Nanobody mutations against an HNH endonuclease

The target, an HNH endonuclease from Actinomycetes (possibly one domain of it): MNKRFCCESCQVCFNQELRRARKRGLPSQRINRAEVFARDNYTCHICLKSIEDKPVVDHLIPLALKDSPGHVWENVAAAHAYCNGSKGARVRPEDYDLYIRLSLGGSVCA

The starting nanobody: DVQLVESGGGLVQPGGSLRLSCAASESIFRFGPMAWYRQGPGEQRELVAVIFGNGITYYADSVKGRFTISRDNAKNMVYLLMSNLRPEDTAVYYCNRLNSGPWGQGTQVTVSS

A model of the two together, with the target as the first chain:
């Protein structure tokens, strides 16, 4: 499956990220998309605005990066499909900050 | 079974320096960023510094510019170089994965004139 054409808004395509992490020998957890959106109060971690239609899940630190934390709860956050596409495989300073905040029990907006 | 061994603490005068070391098992070290925390008398444990696998670092504002976290991936070691120490840096220092697990015994740092 070409990842550019995978349905980013469905659990089936999201489950493939678990397999991707496992292939790379990275930490991996089974993650439910709906729980990520609820944790983030449907707030895009990239633009910090509400997501009103078809949120996607983004890896803060992409799986392709060396020593990525992997497919784990603290490394995923809600995003607009557009914002996620624009971010691509980049990692922003804010992504490291959010990873740290989520690791300590915080949230996207807290 | 998780193994974290902190060392390098001691008694030092204000303005002094110490280098803390942390030996971690490969299973801890390989997964996610490593961090130093500290807990002062009567205080909650607080995050001091983080180092990600790719070398990116983060520091608490209270230590920025004075402390340097580093890692040696070949030896599964994390270090904290503390410079220009102040009495308020007095604490037990712990290393761990950022998203925590079992804690080691820590290493006591005491900054006193």
């Amino acid at each position: 499956m070409n990842k550019r054409f995978c349905c980013e808004s469905c659990q089936v395509c999201f489950n493939q990220e678990l397999r991707r992490a496992r292939k790379r020998g990275l930490p991996s957890q089974r993650i439910n998309r709906a729980e990520v959106f609820a944790r983030d109060n449907y707030t895009c971690h990239i633009c910090l605005k509400s997501i009103e239609d078809k949120p996607v899940v983004d890896h803060l630190i992409p799986l392709a990066l060396k020593d990525s934390p992997g497919h784990v709860w603290e490394n995923v956050a809600a995003a607009h499909a557009y914002c996620n596409g624009s971010k691509g495989a980049r990692v922003r300073p804010e992504d490291y900050d959010l990873y740290i905040r989520l690791s300590l029990g915080g949230s996207v907006c807290a | 079974d998780v193994q974290l061994v902190e060392s390098g603490g001691g008694l030092v005068q204000p303005g002094g320096s110490l280098r803390l070391s942390c030996a971690a098992s490969e299973s801890i070290f390989r997964f996610g960023p490593m961090a130093w925390y500290r807990q002062g008398p009567g205080e909650q444990r607080e995050l001091v510094a983080v180092i990600f696998g790719n070398g990116i670092t983060y520091y608490a504002d209270s230590v920025k510019g004075r402390f340097t976290i580093s890692r040696d991936n070949a030896k599964n070691m994390v270090y904290l170089l503390m410079s220009n120490l102040r009495p308020e840096d007095t604490a037990v220092y712990y290393c761990n994965r950022l998203n925590s697990g079992p804690w080691g015994q820590g290493t006591q740092v005491t900054v006193s004139s």

The site on the target combines helical residues P93, Y96, D97, Y99, I100, S103 and L104 with loop residues G25, L26, P27, I61, K66, D67, S68, P69 and E74. Numbering is sequential along each chain, with no antibody scheme applied. All structures and binding outcomes here are predictions, unsupported by affinity measurements. Every mutation is in the nanobody, and each mutant is compared with the template, the best design so far.

1. Q: What happens when G32A in CDR1 is combined with G53S in CDR2? A: The mutant is expected to be a much weaker binder. G32 has no stable contact and G53 only grazes target D67, yet the mutant cannot be placed reliably on the target. Loop shape may be disturbed, but neither mutation can be singled out.

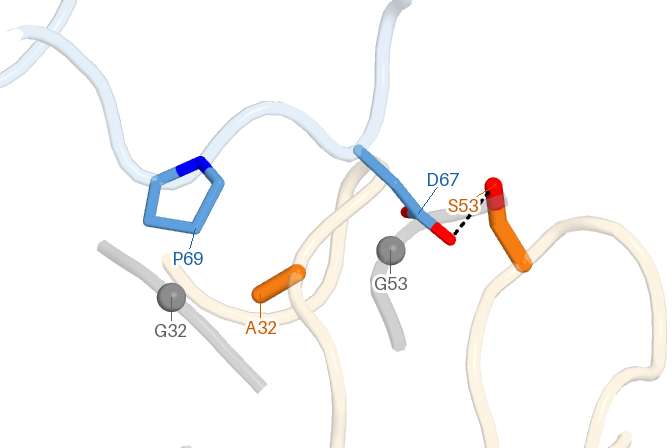
G32A and G53S near target D67 and P69, with old side chains gray, new ones orange and target residues blue. These views use one predicted model apiece and draw its polar contacts as dashes; the discussion ignores those that don't recur across predictions.

2. Q: How does I56F in CDR2 fare? A: It is predicted to boost binding and joins the template. Both side chains rest against target Y96, but a flat aromatic ring probably covers the tyrosine better than branched isoleucine does.

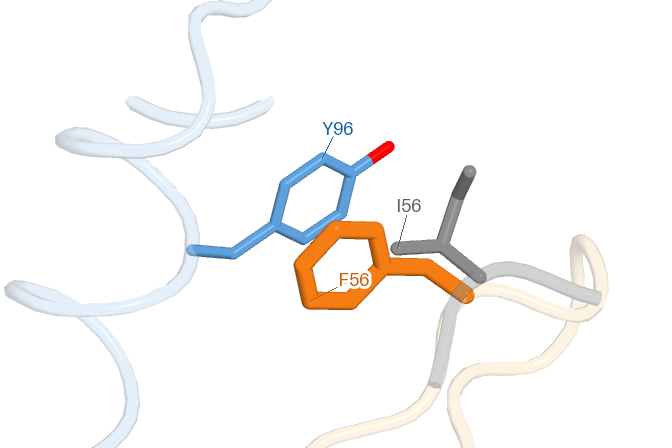
I56F beside target Y96.

3. Q: What does L98S in CDR3 do? A: Predicted binding falls sharply, and the template stands. L98 nestles against target Y99, I100 and S103, whereas the serine mutant finds no dependable binding mode. A small polar group seems a poor substitute on this largely hydrophobic patch.

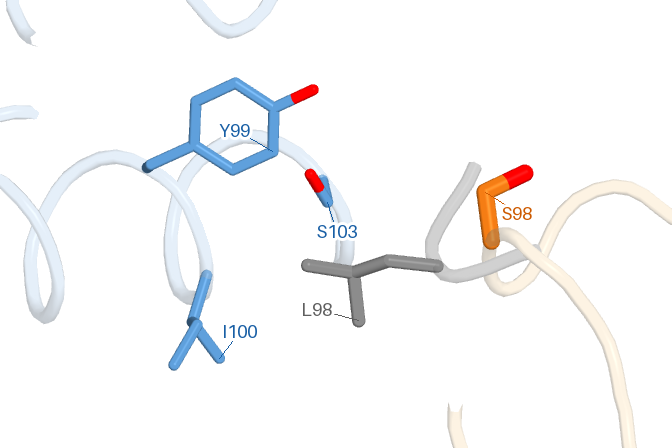
L98S laid onto the template's pose, with target Y99, I100 and S103.

4. Q: What follows from V50Y in CDR2? A: This mutant is expected to be a far weaker binder. V50 sits against target I100, and with tyrosine the model settles on no convincing complex. The space that suits valine is probably too tight for a ring.

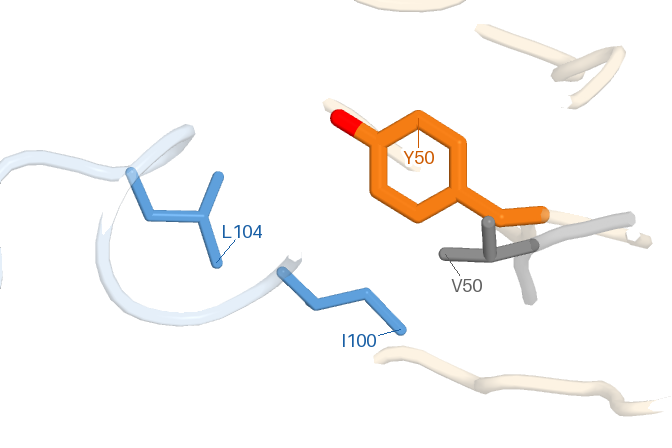
V50Y with target I100 and L104.

5. Q: What is the effect of L98G in CDR3? A: It is predicted to diminish binding greatly. Leucine's packing on the target helix shrinks to a glancing touch on target Y99. Elsewhere, nanobody F31 leaves target P27, and nanobody N99 loses a hydrogen bond to target E74. This suggests that leucine helps seat the wider interface.

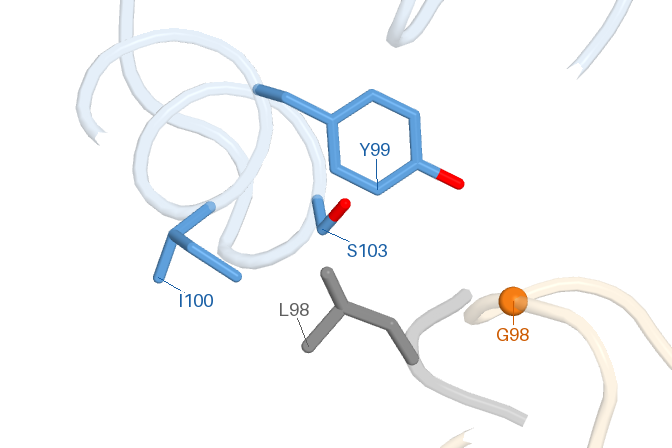
L98G with target Y99, I100 and S103.

6. Q: How does F31N in CDR1 compare? A: Predicted binding is about the same, so the template keeps F31. Phenylalanine lies against target L26 and P27, while asparagine retains only P27. The extra contact appears to contribute little.

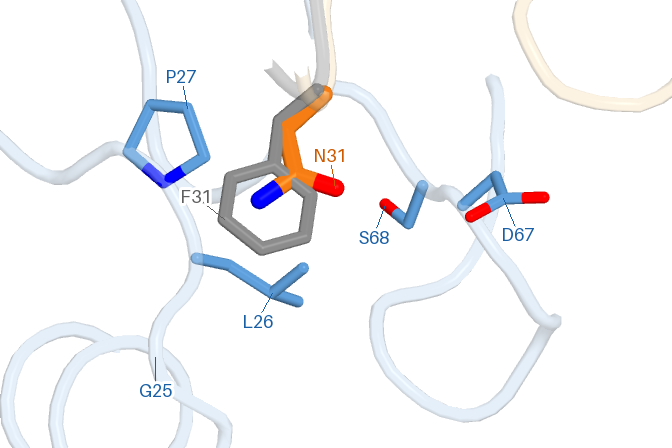
F31N with target G25, L26, P27, D67 and S68.

7. Q: What comes of Y58R in CDR2? A: The mutant is expected to be a stronger binder and becomes the template. Arginine preserves tyrosine's packing on target I100 and adds a salt bridge to target D97. Its long hydrocarbon stem and positive tip plausibly suit a spot where a nonpolar residue adjoins an acid.

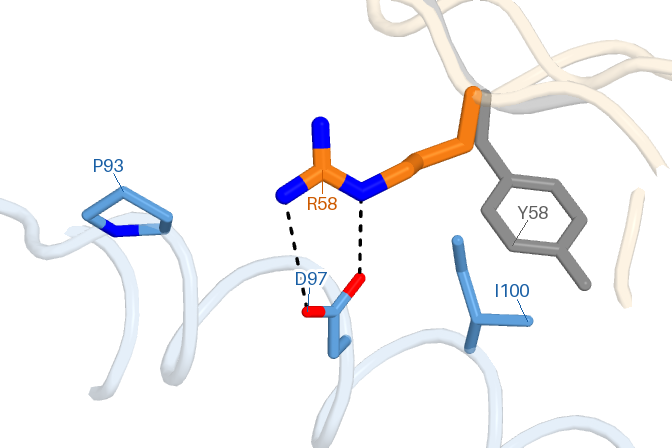
Y58R with target P93, D97 and I100.

8. Q: How does L98Y in CDR3 turn out? A: A much weaker binder is expected. Leucine's fit against target Y99, I100 and S103 gives way to an uncertain placement of the nanobody. With serine and glycine also disfavored, the position seems to need nonpolar bulk of a particular size and shape.

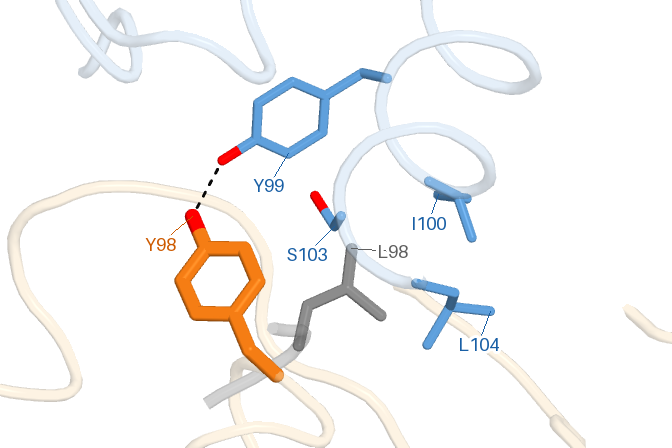
L98Y with target Y99, I100, S103 and L104.

9. Q: What does F52L in CDR2 change? A: The mutation is predicted to diminish binding substantially. F52 spans target I61, Y96, Y99 and I100, but leucine reaches only the two tyrosines. Nanobody L98 also trades target Y99 for L104. The ring probably fills a hollow that leucine leaves partly empty.

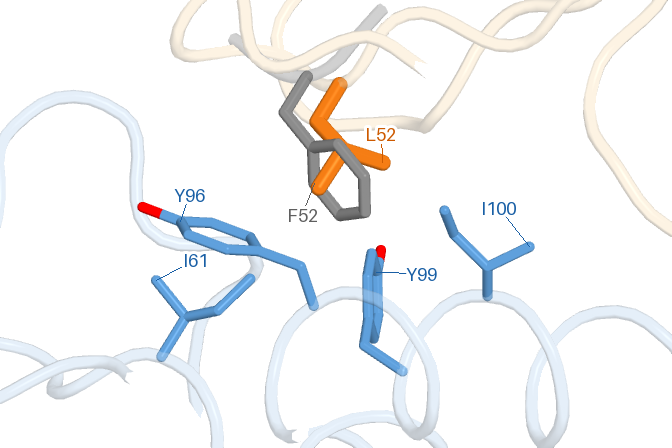
F52L with target I61, Y96, Y99 and I100.

10. Q: What is the result of N54W in CDR2? A: The mutant is expected to bind far more weakly. Asparagine's hydrogen bond to target Y96 disappears, and tryptophan leans on target K66. That contact apparently cannot offset the lost bond or the cost of fitting a large ring into this turn.

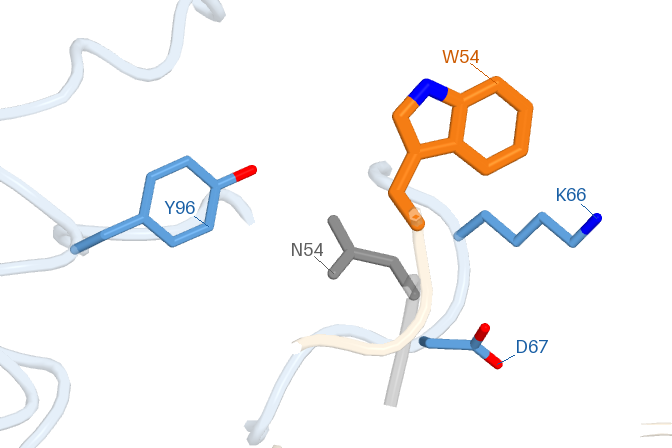
N54W with target K66, D67 and Y96.

11. Q: Where does P33I in CDR1 lead? A: Predicted binding drops steeply. Isoleucine keeps proline's contact with target Y99 and adds target P69, so the contacts do not explain the drop. Proline's restricted backbone may help hold CDR1 in shape.

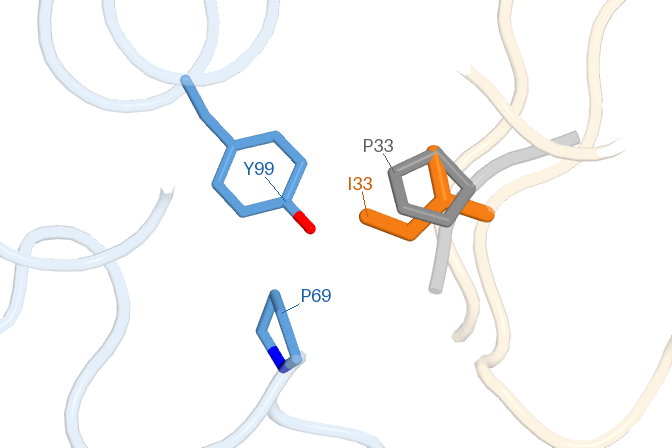
P33I with target P69 and Y99.

12. Q: What about F56Y in CDR2? A: It is predicted to leave binding essentially unchanged, and F56 stays. Either ring lies against target Y96, and the added hydroxyl gains no evident partner. The aromatic surface seems to be what matters.

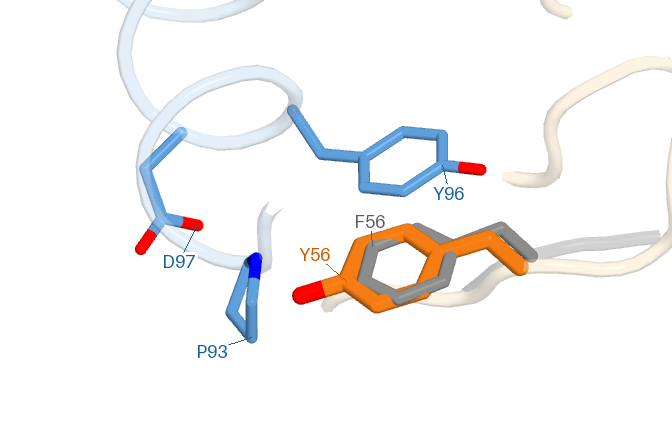
F56Y with target P93, Y96 and D97.

13. Q: How do G53A and N54G behave together in CDR2? A: The pair is predicted to boost binding, and both enter the template. Position 54 gives up its hydrogen bond to target Y96 and bonds through its backbone to target D67. Nanobody G55 also gains a backbone bond to that aspartate, and F52 now packs against it. A53 only brushes target K66 and D67. Glycine's flexibility may let the turn offer its backbone to the acid, though the two mutations cannot be credited separately.

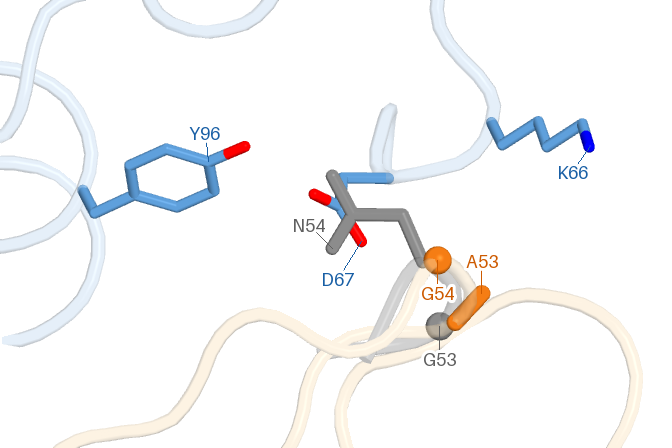
G53A and N54G with target K66, D67 and Y96.

14. Q: What happens with F31L in CDR1 plus G54P in CDR2? A: This mutant is expected to be a much weaker binder. L31 keeps only a faint touch on target P27, and P54 just skims target Y96. Target D67 gains packing from nanobody A53 but loses that of F52, along with the backbone bonds from positions 54 and 55. Proline, which is rigid and lacks an amide hydrogen, is the likelier cause, since position 31 tolerates asparagine, but it is not tested alone.

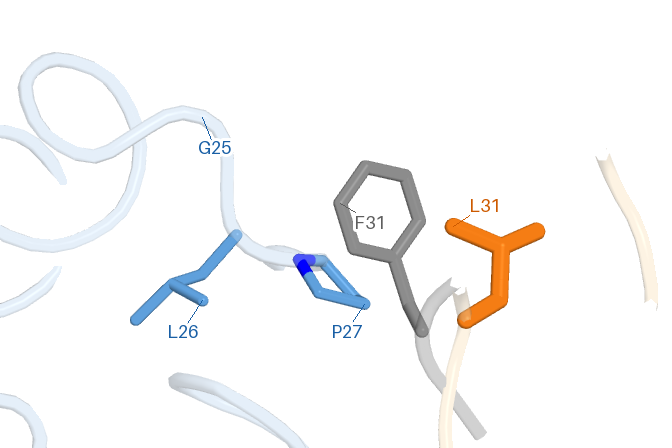
F31L with target G25, L26 and P27.

15. Q: What is the outcome of G54T with F56R, both in CDR2? A: Together they are predicted to diminish binding. T54 keeps the backbone bond to target D67, adds another hydrogen bond to it, and packs against target K66 and D67. R56 both touches and hydrogen-bonds to target Y96. Nanobody A53 gains a backbone bond to target D67 as G55 loses one, and R58 bonds to the backbone of target P93. These richer contacts do not account for the decline, which could reflect a strained turn or the missing aromatic ring.

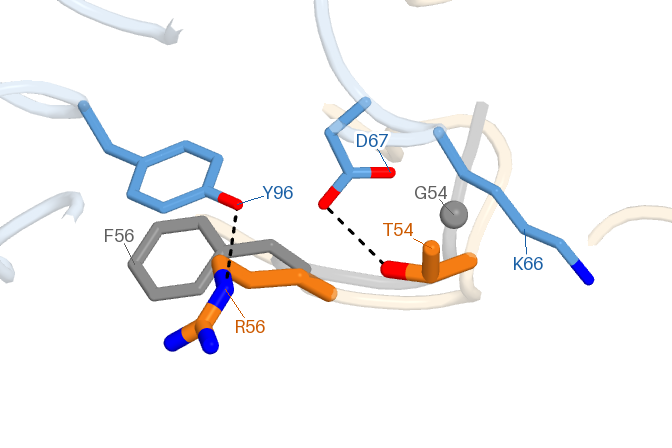
G54T and F56R with target K66, D67 and Y96.

16. Q: How does R58P in CDR2 fare alongside N99S in CDR3? A: A far weaker binder is expected. Proline forfeits the salt bridge and makes only slight contact with target D97 and I100. Serine has no lasting partner, whereas N99 hydrogen-bonds to target E74 and rests on target S103. Either loss could matter, as could proline's distortion of the backbone.

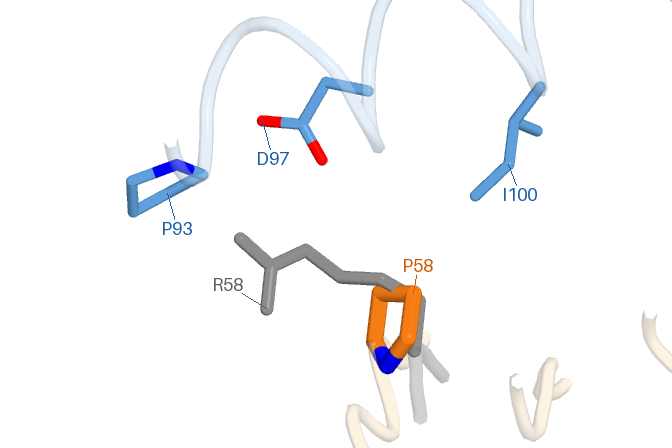
R58P with target P93, D97 and I100.

17. Q: What does L98Q in CDR3 bring? A: It is predicted to diminish binding severely. Glutamine keeps target S103 but lets go of target Y99 and I100. Since it is close to leucine in size, the result suggests that nonpolar character matters as well as volume.

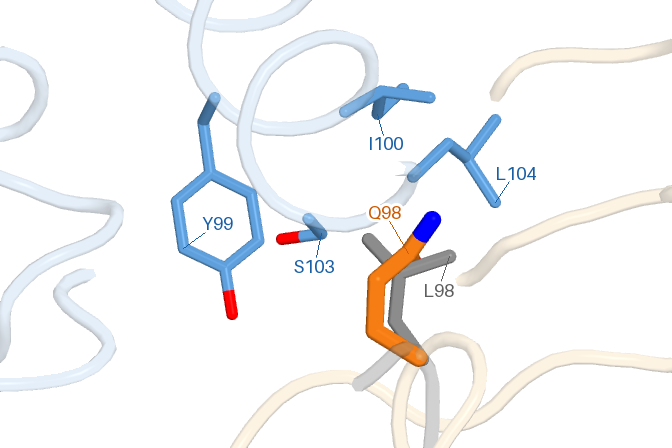
L98Q with target Y99, I100, S103 and L104.

18. Q: What happens with R58Y, which restores the starting residue in CDR2? A: The mutant is expected to be a weaker binder, so R58 remains. Tyrosine still packs on target I100, but the salt bridge to target D97 is gone. This mirrors mutant 7 and supports the charge pair as the source of arginine's advantage.

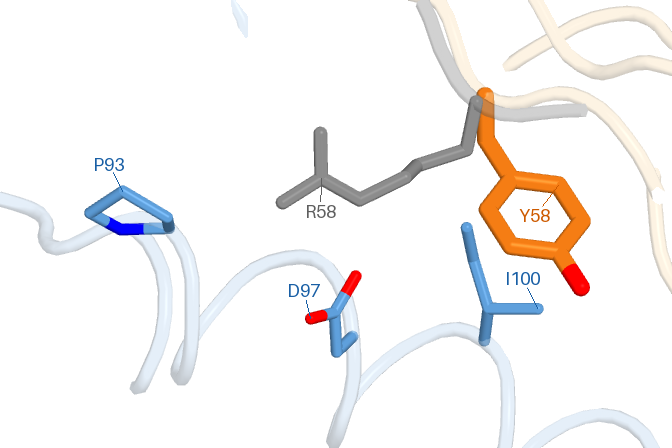
R58Y with target P93, D97 and I100.

19. Q: What is the effect of G32N in CDR1? A: It is predicted to boost binding and is carried into the template. G32 has no stable contact, and asparagine merely grazes target P27. The clearer changes are in CDR2, where G54 gains a hydrogen bond between its backbone and that of target K66, and the F56 backbone bonds to target D67. The benefit may be indirect, through the seating of neighboring loops. It also suggests that mutant 1 does not suffer simply from losing glycine at 32.

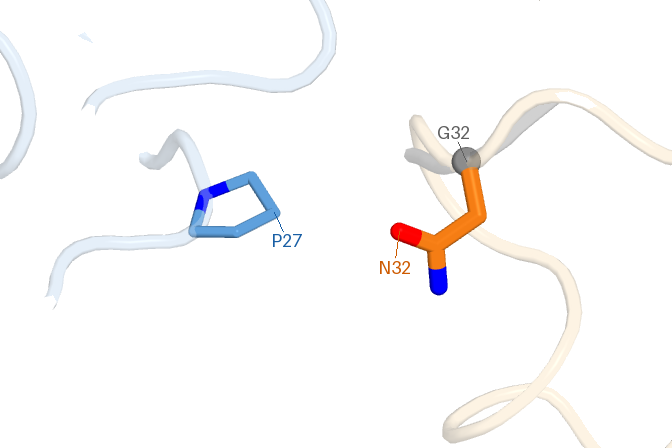
G32N near target P27.

The best design overall is mutant 19, which carries G32N, G53A, N54G, I56F and Y58R. It is expected to be a much stronger binder than the starting nanobody, and its interface is modelled with confidence.

Its sequence: DVQLVESGGGLVQPGGSLRLSCAASESIFRFNPMAWYRQGPGEQRELVAVIFAGGFTRYADSVKGRFTISRDNAKNMVYLLMSNLRPEDTAVYYCNRLNSGPWGQGTQVTVSS

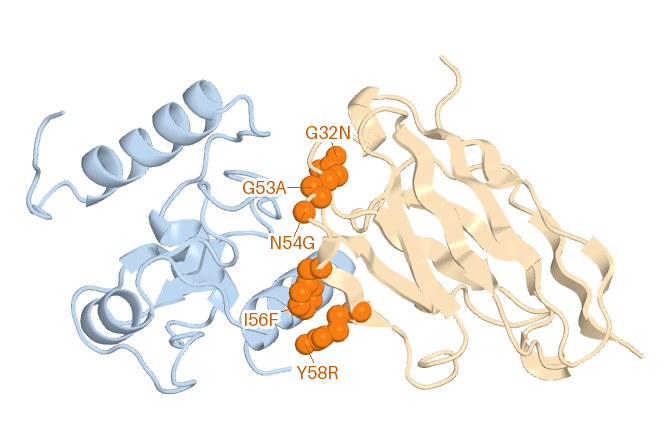
The final complex, with the target pale blue, the nanobody pale orange and side chains that differ from the start as orange spheres.

Against the target helix bearing Y96, Y99 and I100, the predictions favor closely fitted hydrophobic side chains on the nanobody: compact valine at 50, phenylalanine at 52, leucine at 98 and proline at 33. They also favor an aromatic ring at 56, either phenylalanine or tyrosine, against target Y96, and arginine at 58 to pair with target D97.

At target K66 and D67, they favor backbone hydrogen bonds from nanobody positions 54 to 56, best achieved here with A53 and G54 in the turn and N32 in CDR1. Nanobody N99 supplies a hydrogen bond to target E74, though its value is not isolated, and position 31 accepts either phenylalanine or asparagine.

The predictions argue against tyrosine at 50, leucine at 52, isoleucine at 33, tryptophan at 54, and a tiny, polar or aromatic replacement at 98. Proline at 54 or 58 is also suspect, although each appears only in a double mutant. Additional contacts do not by themselves bring stronger predicted binding, which seems to depend more on fit and loop shape.